# Side-chain replacements in a minibinder against an Actinomycetes PH domain-containing protein

A phenylalanine sitting beside a leucine in a loop is the most distinctive residue of this site on the target, a PH domain-containing protein from Actinomycetes. Much of the remaining site is lysine and arginine.

Target sequence: MQQKLQTRAFEQVTPILQPGEQPVVATRAMVGKFSAGRLGTVVSQAIRLEGGGALLGAALASTRKQFVVLTNRRLIFLPQTFLGGPGKKVLGEVAREHVSLAEAKMGVVSLLRLAFGTAGDGVALTFPRVDKKNAEALAEALR

Starting binder, 73 residues: SAEREELLRALRNGLRFLKVMGAAELADGLEDFRRVVKEERDDFGDDPEFRRLIRAFRRVFRRKFKDAGLFNQ

Computed backbone of the complex, before any changes:
Amino acid sequence: MQQKLQTRAFEQVTPILQPGEQPVVATRAMVGKFSAGRLGTVVSQAIRLEGGGALLGAALASTRKQFVVLTNRRLIFLPQTFLGGPGKKVLGEVAREHVSLAEAKMGVVSLLRLAFGTAGDGVALTFPRVDKKNAEALAEALR
Amino acid sequence: SAEREELLRALRNGLRFLKVMGAAELADGLEDFRRVVKEERDDFGDDPEFRRLIRAFRRVFRRKFKDAGLFNQ
């Protein structure tokens, strides 16, 4: 099941990959605010980091169930379809050099906090127990 | 199996969503449905509950496309 979902997500992003870009890991996740004590991604507008490399919009911030695809160049966010697979619409993307793993907590519910740039932007990804290995793989790929 | 029950649960939940799905989402929804059927039929194509759900999906999609004035499916 998990291998099928990753393969589907890789296939979903293949048409938008750039030359030399390869997917590394993909997982479904619940996307939320960066943390209780910090603001997450701003929902009302696209956010462009200084120097480029990020495009985040209100649709990303208002969508809980997503797929996250890490490539060697960027982190790509897709919605989950009504059947739980990866959607076609890109909700947002962040250049890999702007993504940092601010926190990783593995457990019955696993949590990754991802910071985007330095301005307090980011997301929290939560994973149920069945997706714990996906959370571990993403965290390792971002370290 | 756990994989079977996860799939059937996703299909049942998806069918409820489809019944209230807006016209703007129908084409993408149908594409995703066809992909899921293609990917799962090798493992579950002969499963009676899977087949029943797939038939229900097709019935609801046909109705939704007709009601939305979308004649090409």
């Amino acid at each position: 099941m998990q291998q099928k979902l990753q393969t589907r997500a890789f296939e979903q992003v293949t048409p938008i990959l750039q030359p030399g870009e390869q997917p590394v890991v993909a997982t479904r996740a619940m996307v939320g605010k960066f943390s209780a004590g910090r603001l997450g991604t701003v929902v009302s507008q696209a956010i462009r980091l200084e120097g480029g490399g990020a495009l985040l919009g209100a649709a990303l911030a208002s969508t809980r169930k997503q797929f996250v695809v890490l490539t060697n160049r960027r982190l790509i966010f897709l919605p989950q379809t009504f059947l739980g697979g990866p959607g076609k619409k890109v909700l947002g993307e962040v250049a890999r050099e702007h993504v940092s793993l601010a926190e990783a907590k593995m457990g019955v519910v696993s949590l990754l906090r991802l910071a985007f740039g330095t301005a307090g932007d980011g997301v929290a990804l939560t994973f149920p127990r069945v997706d714990k290995k996906n959370a571990e793989a993403l965290a390792e790929a971002l370290r | 199996s756990a994989e079977r029950e996860e799939l059937l649960r996703a299909l049942r939940n998806g069918l409820r969503f489809l019944k209230v799905m807006g016209a703007a989402e129908l084409a993408d929804g149908l594409e995703d449905f066809r992909r899921v059927v293609k990917e799962e039929r090798d493992d579950f194509g002969d499963d009676p509950e899977f087949r029943r759900l797939i038939r229900a999906f097709r019935r609801v999609f046909r109705r939704k496309f007709k009601d939305a004035g979308l004649f090409n499916q």

The structures and binding effects described here may be plausible, but all are computed and none is measured.

At the start, binder Phe17, Met21, Phe33, Val36 and Phe57 gather around that loop pair, target Phe82 and Leu83, while acidic binder side chains pair with target Lys4, Arg8, Arg28 and Lys88. Each mutant is made from, and compared with, the best design so far, called the parent.

Mutant 1. Aspartate in place of Val36, in the binder's second helix, is expected to hurt badly. The valine rests against target Leu83, whereas the mutant cannot be placed on the target with confidence. The likely cause is the cost of stripping water from a carboxylate to set it against a leucine.

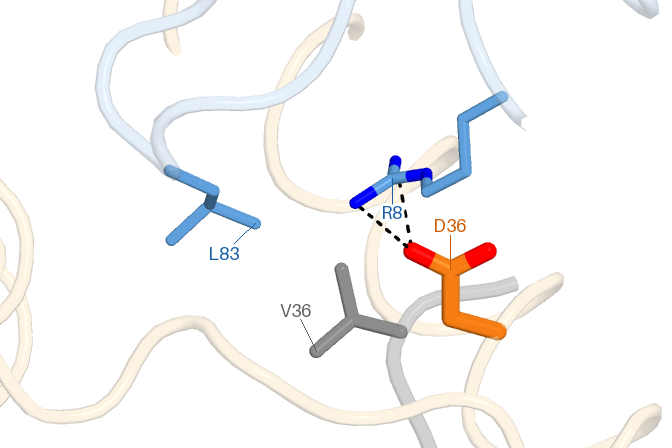
Aspartate in place of binder Val36, with the old side chain gray, the new one orange, and target Arg8 and Leu83 blue. These views use one predicted model apiece and draw its polar contacts as dashes; the text goes by what most predictions agree on, which may be fewer bonds.

Mutant 2. Leucine in place of Asp32, a turn earlier in that helix, is also expected to hurt greatly. The aspartate lies against target Thr81 and hydrogen-bonds to it, and with leucine no reliable binding mode emerges. This spot probably needs a polar group, which leucine lacks.

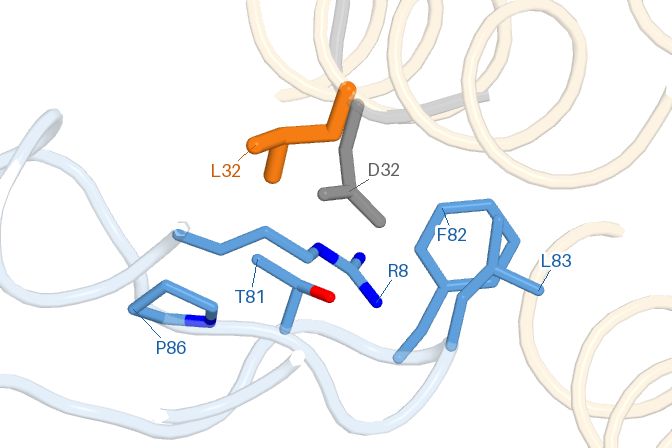
Leucine in place of binder Asp32, overlaid on the parent's pose, with target Arg8, Thr81, Phe82, Leu83 and Pro86.

Mutant 3. Lysine in place of Phe17, in the binder's first helix, is expected to help, and this mutant becomes the parent. Both side chains lean on target Phe82, the lysine presumably through its methylene groups. It also brings a positive charge near target Lys65, which should be unfavorable, so the contacts do not explain the gain.

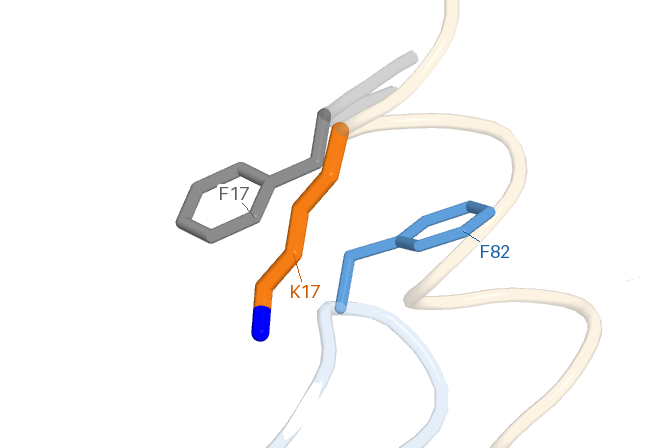
Lysine in place of binder Phe17, beside target Phe82.

Mutant 4. Lysine in place of Glu6 in the binder's first helix, with glutamine in place of Asp43 in the second, is expected to hurt severely. Glu6 had touched target Met1 and formed a salt bridge with target Arg28, while Asp43 paired with target Lys4. Neither new residue finds a lasting partner. Lost charge pairing is a reasonable explanation, though the cost cannot be divided between the replacements.

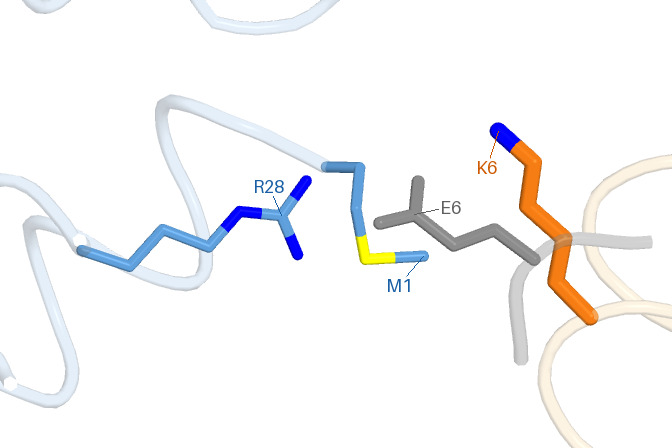
Lysine in place of binder Glu6, with target Met1 and Arg28.

Mutant 5. On its own, isoleucine in place of binder Glu6 is expected to hurt. It keeps the contact with target Met1 but gives up the salt bridge to target Arg28. This suggests that the glutamate's charge matters, and that nonpolar packing is no substitute.

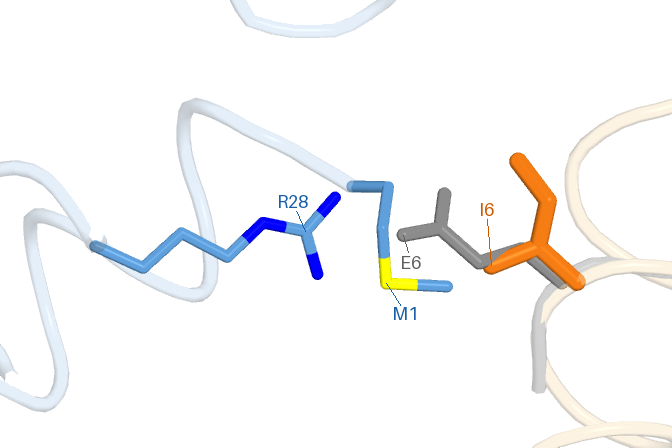
Isoleucine in place of binder Glu6, with target Met1 and Arg28.

Mutant 6. With lysine in place of Arg35 and alanine in place of Lys38, both in the binder's second helix, little change is expected, and the parent is retained. Arg35 had hydrogen-bonded to target Gln12, whereas the lysine only grazes target Arg8. Position 38 has no persistent contact either way. The hydrogen bond appears dispensable here, unless the replacements offset each other.

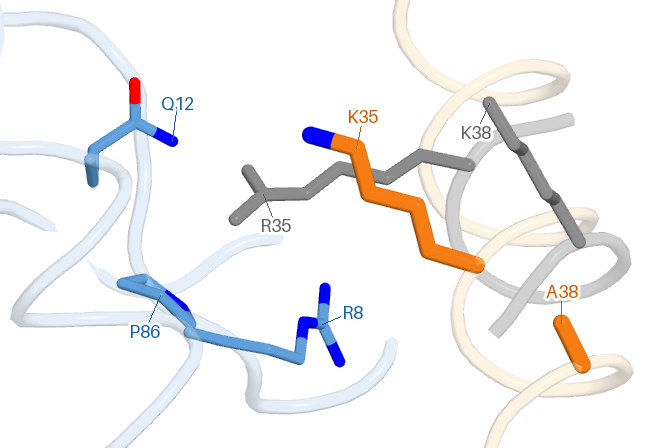
Lysine in place of binder Arg35 and alanine in place of binder Lys38, with target Arg8, Gln12 and Pro86.

Mutant 7. In the binder's third helix, histidine in place of Phe57 is expected to help, and it is carried forward. The phenylalanine packed against target Phe82 and Leu83, which the smaller, more polar ring only brushes. However, binder Leu18 and Phe61 now settle against target Phe82. The benefit may therefore come from repacking around that ring rather than from the histidine's own contacts.

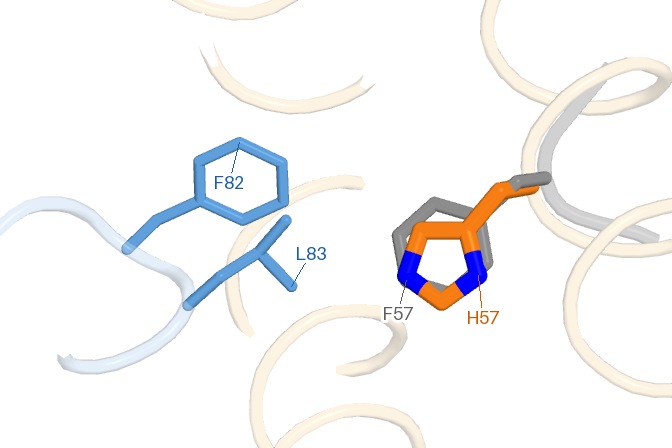
Histidine in place of binder Phe57, with target Phe82 and Leu83.

Mutant 8. Aspartate in place of both Glu6 and Phe33, in the binder's first and second helices, is expected to hurt a great deal. In the parent, Glu6 pairs with target Arg28 and Phe33 covers target Leu83, while the mutant has no convincing placement. A charge against the leucine seems costly, and the shorter acid might fall short of the arginine, but neither effect is isolated.

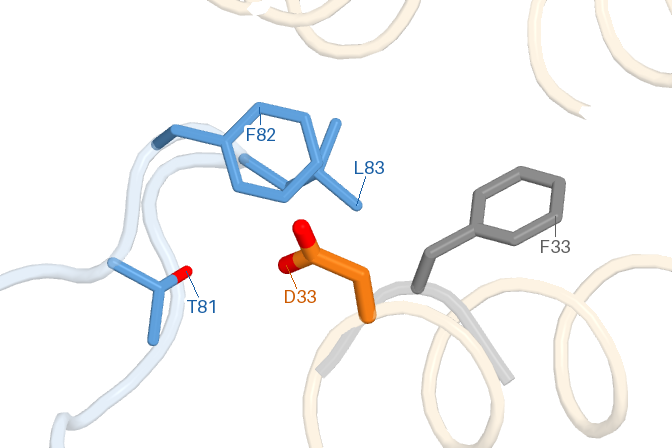
Aspartate in place of binder Phe33, overlaid on the parent's pose, with target Thr81, Phe82 and Leu83.

Mutant 9. Isoleucine in place of binder Phe33 is expected to hurt. It still packs against target Leu83, and a close approach of like charges, binder Glu39 and target Glu11, even disappears. The contacts thus leave the loss unexplained. Perhaps a smaller, beta-branched side chain fills the space less well than a flat ring.

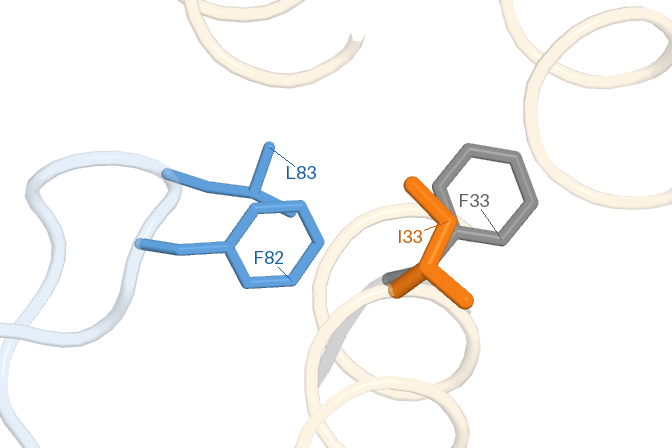
Isoleucine in place of binder Phe33, with target Phe82 and Leu83.

Mutant 10. Tyrosine in place of binder Phe33 is likewise expected to hurt. Packing against target Leu83 gives way to glancing contact with it and its neighbor Phe82, and binder Glu3 comes away from target Met1. The added hydroxyl may be hard to accommodate. Taken together, the replacements at position 33 suggest a need for both phenylalanine's shape and its nonpolar character.

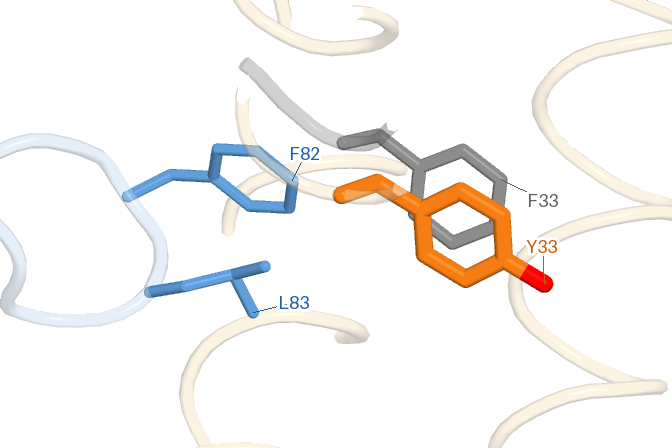
Tyrosine in place of binder Phe33, with target Phe82 and Leu83.

Mutant 11. Putting phenylalanine in place of Lys17 and lysine in place of Leu18, in the binder's first helix, is expected to hurt sharply. Both parent residues lie against target Phe82, and the mutant yields no trustworthy complex. Phenylalanine at 17 was compatible with a modelled interface in the starting design, so suspicion falls on the charge at 18, although that replacement is not tested alone.

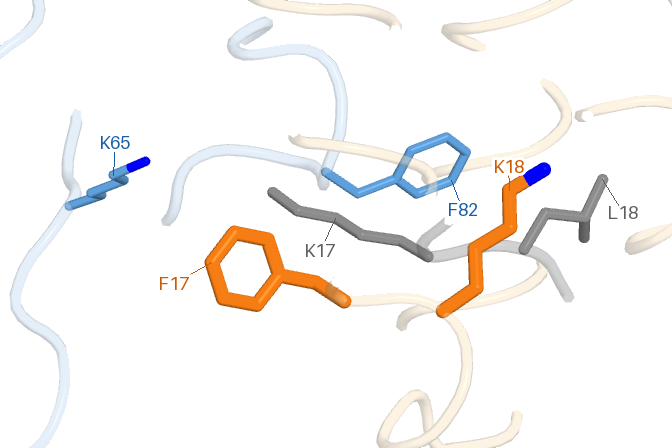
Phenylalanine in place of binder Lys17 and lysine in place of binder Leu18, with target Lys65 and Phe82.

Mutant 12. Tryptophan in place of binder Lys17 is expected to hurt. Despite its size, the indole only skims target Phe82, against which the lysine had packed. Since lysine also ranks above phenylalanine here, the position may suit a slender, flexible chain better than a rigid ring.

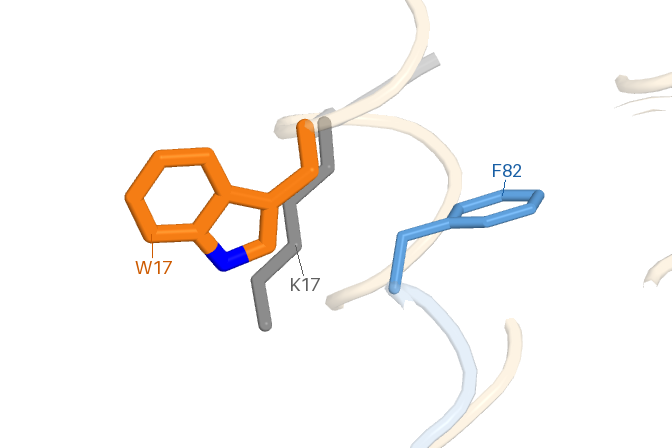
Tryptophan in place of binder Lys17, beside target Phe82.

Mutant 13. Together, arginine in place of Glu6 and valine in place of Ala10, in the binder's first helix, are expected to hurt heavily. Valine packs against target Leu83, which alanine hardly reached. Arginine lies against target Met1, but the salt bridge to target Arg28 is gone, and binder Glu3 loses its own contact with that methionine. The charge reversal plausibly outweighs any added packing, though the valine may be harmful too.

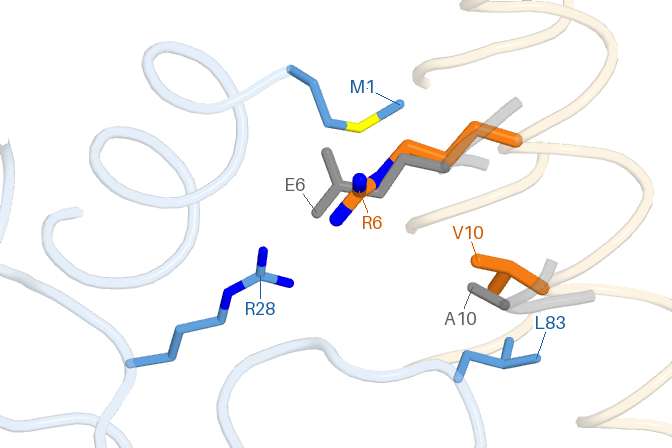
Arginine in place of binder Glu6 and valine in place of binder Ala10, with target Met1, Arg28 and Leu83.

Mutant 14. Aspartate in place of both Glu3 and Glu39, in the binder's first and second helices, is expected to help, and both replacements pass into the parent. Position 3 stays against target Met1 and trades a salt bridge with target Lys4 for a hydrogen bond to the methionine's backbone. Position 39 keeps its packing and salt bridge with target Arg8, and remains near the like charge of target Glu11. The new hydrogen bond may contribute, but either shortened acid could be responsible.

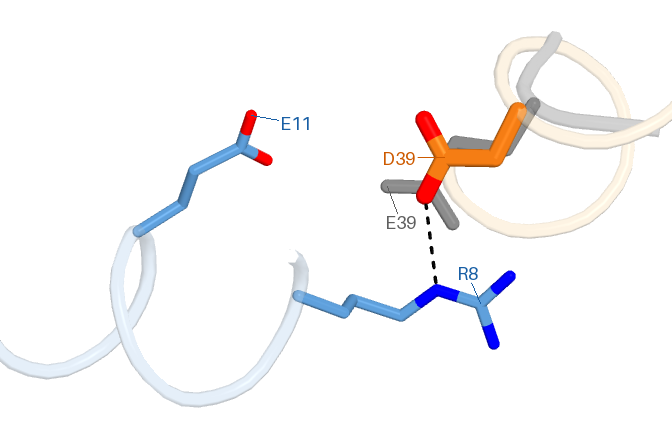
Aspartate in place of binder Glu39, with target Arg8 and Glu11.

Mutant 15. Lysine in place of binder Ala10, combined with glutamate in place of binder Asp39, is expected to hurt badly. Where alanine lightly touched target Leu83, lysine puts a positive charge near target Arg28. Position 39 keeps its partners, while binder Arg35 loses its hydrogen bond to target Gln12. Repulsion at position 10 looks the likelier cause, though the return to glutamate may add to it.

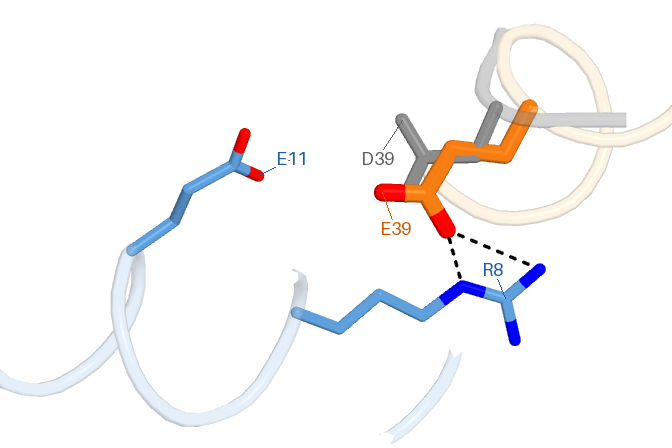
Glutamate in place of binder Asp39, with target Arg8 and Glu11.

Mutant 16. Histidine in place of binder Glu6, along with asparagine in place of Glu40 in the second helix, is expected to hurt greatly. The histidine leaves target Met1 and Arg28 for target Val130, and the asparagine keeps no regular contact where Glu40 had formed salt bridges with target Lys4 and Arg8. Binder Glu31 and His57 also stop packing against target Lys88 and Phe82, respectively, and binder Arg35 loses its hydrogen bond to target Gln12. Removing both acids seems to unsettle the wider interface.

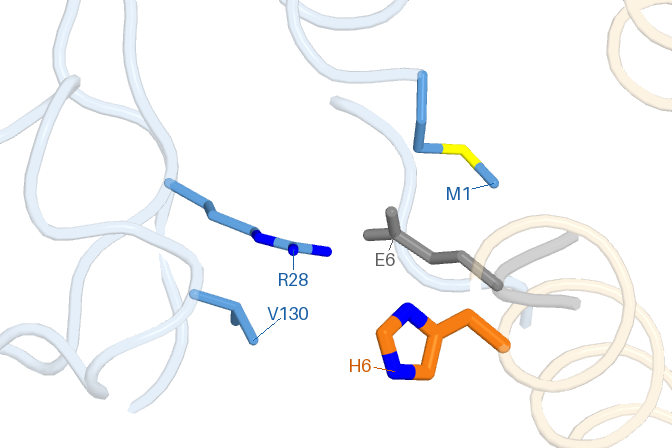
Histidine in place of binder Glu6, with target Met1, Arg28 and Val130.

The best design of the series is mutant 14: SADREELLRALRNGLRKLKVMGAAELADGLEDFRRVVKDERDDFGDDPEFRRLIRAHRRVFRRKFKDAGLFNQ

It differs from the starting binder at Asp3, Lys17, Asp39 and His57. It ranks far above the start in the predictions, and its interface is modelled with confidence.

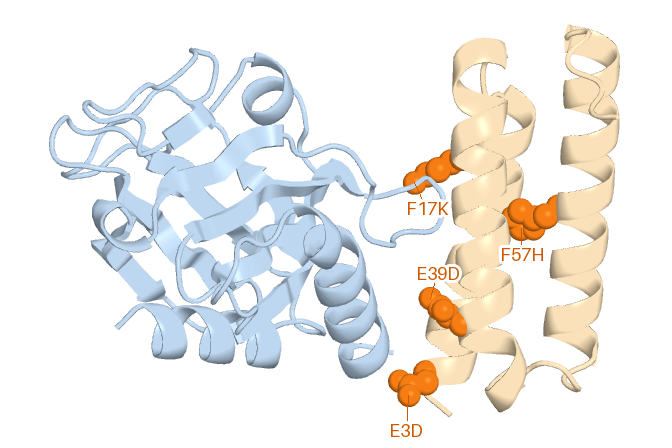
The whole final complex, with the target pale blue, the binder pale orange and the side chains that differ from the start as orange spheres.

Against this target, the predictions favor a closely fitted, largely nonpolar cradle for its Phe82 and Leu83. Binder Phe33 and Val36 cover the leucine, while binder Lys17, Leu18, Met21, His57 and Phe61 surround the phenylalanine. Fit appears to matter more than bulk: binder position 33 does best with phenylalanine, but 17 prefers lysine to either aromatic tried, and 57 prefers histidine to phenylalanine.

Around that cradle, the predictions favor acids. Binder Glu6 pairs with target Arg28, and every mutant that replaces it fares worse. Binder Asp32 meets target Thr81, and binder Asp3 hydrogen-bonds to the backbone of target Met1. Binder Asp39, Glu40 and Asp43 engage target Lys4 and Arg8, and binder Asp28 and Glu31 pair with target Lys88, although none of these salt bridges is tested alone. Binder positions 35 and 38 look more tolerant.

The binder replacements to avoid are an acid at 36, leucine at 32, isoleucine or tyrosine at 33, and loss of the glutamate at 6. On the less direct evidence of paired replacements, the predictions also disfavor a charge at 18 or 33, lysine at 10, and neutral amides at 40 or 43.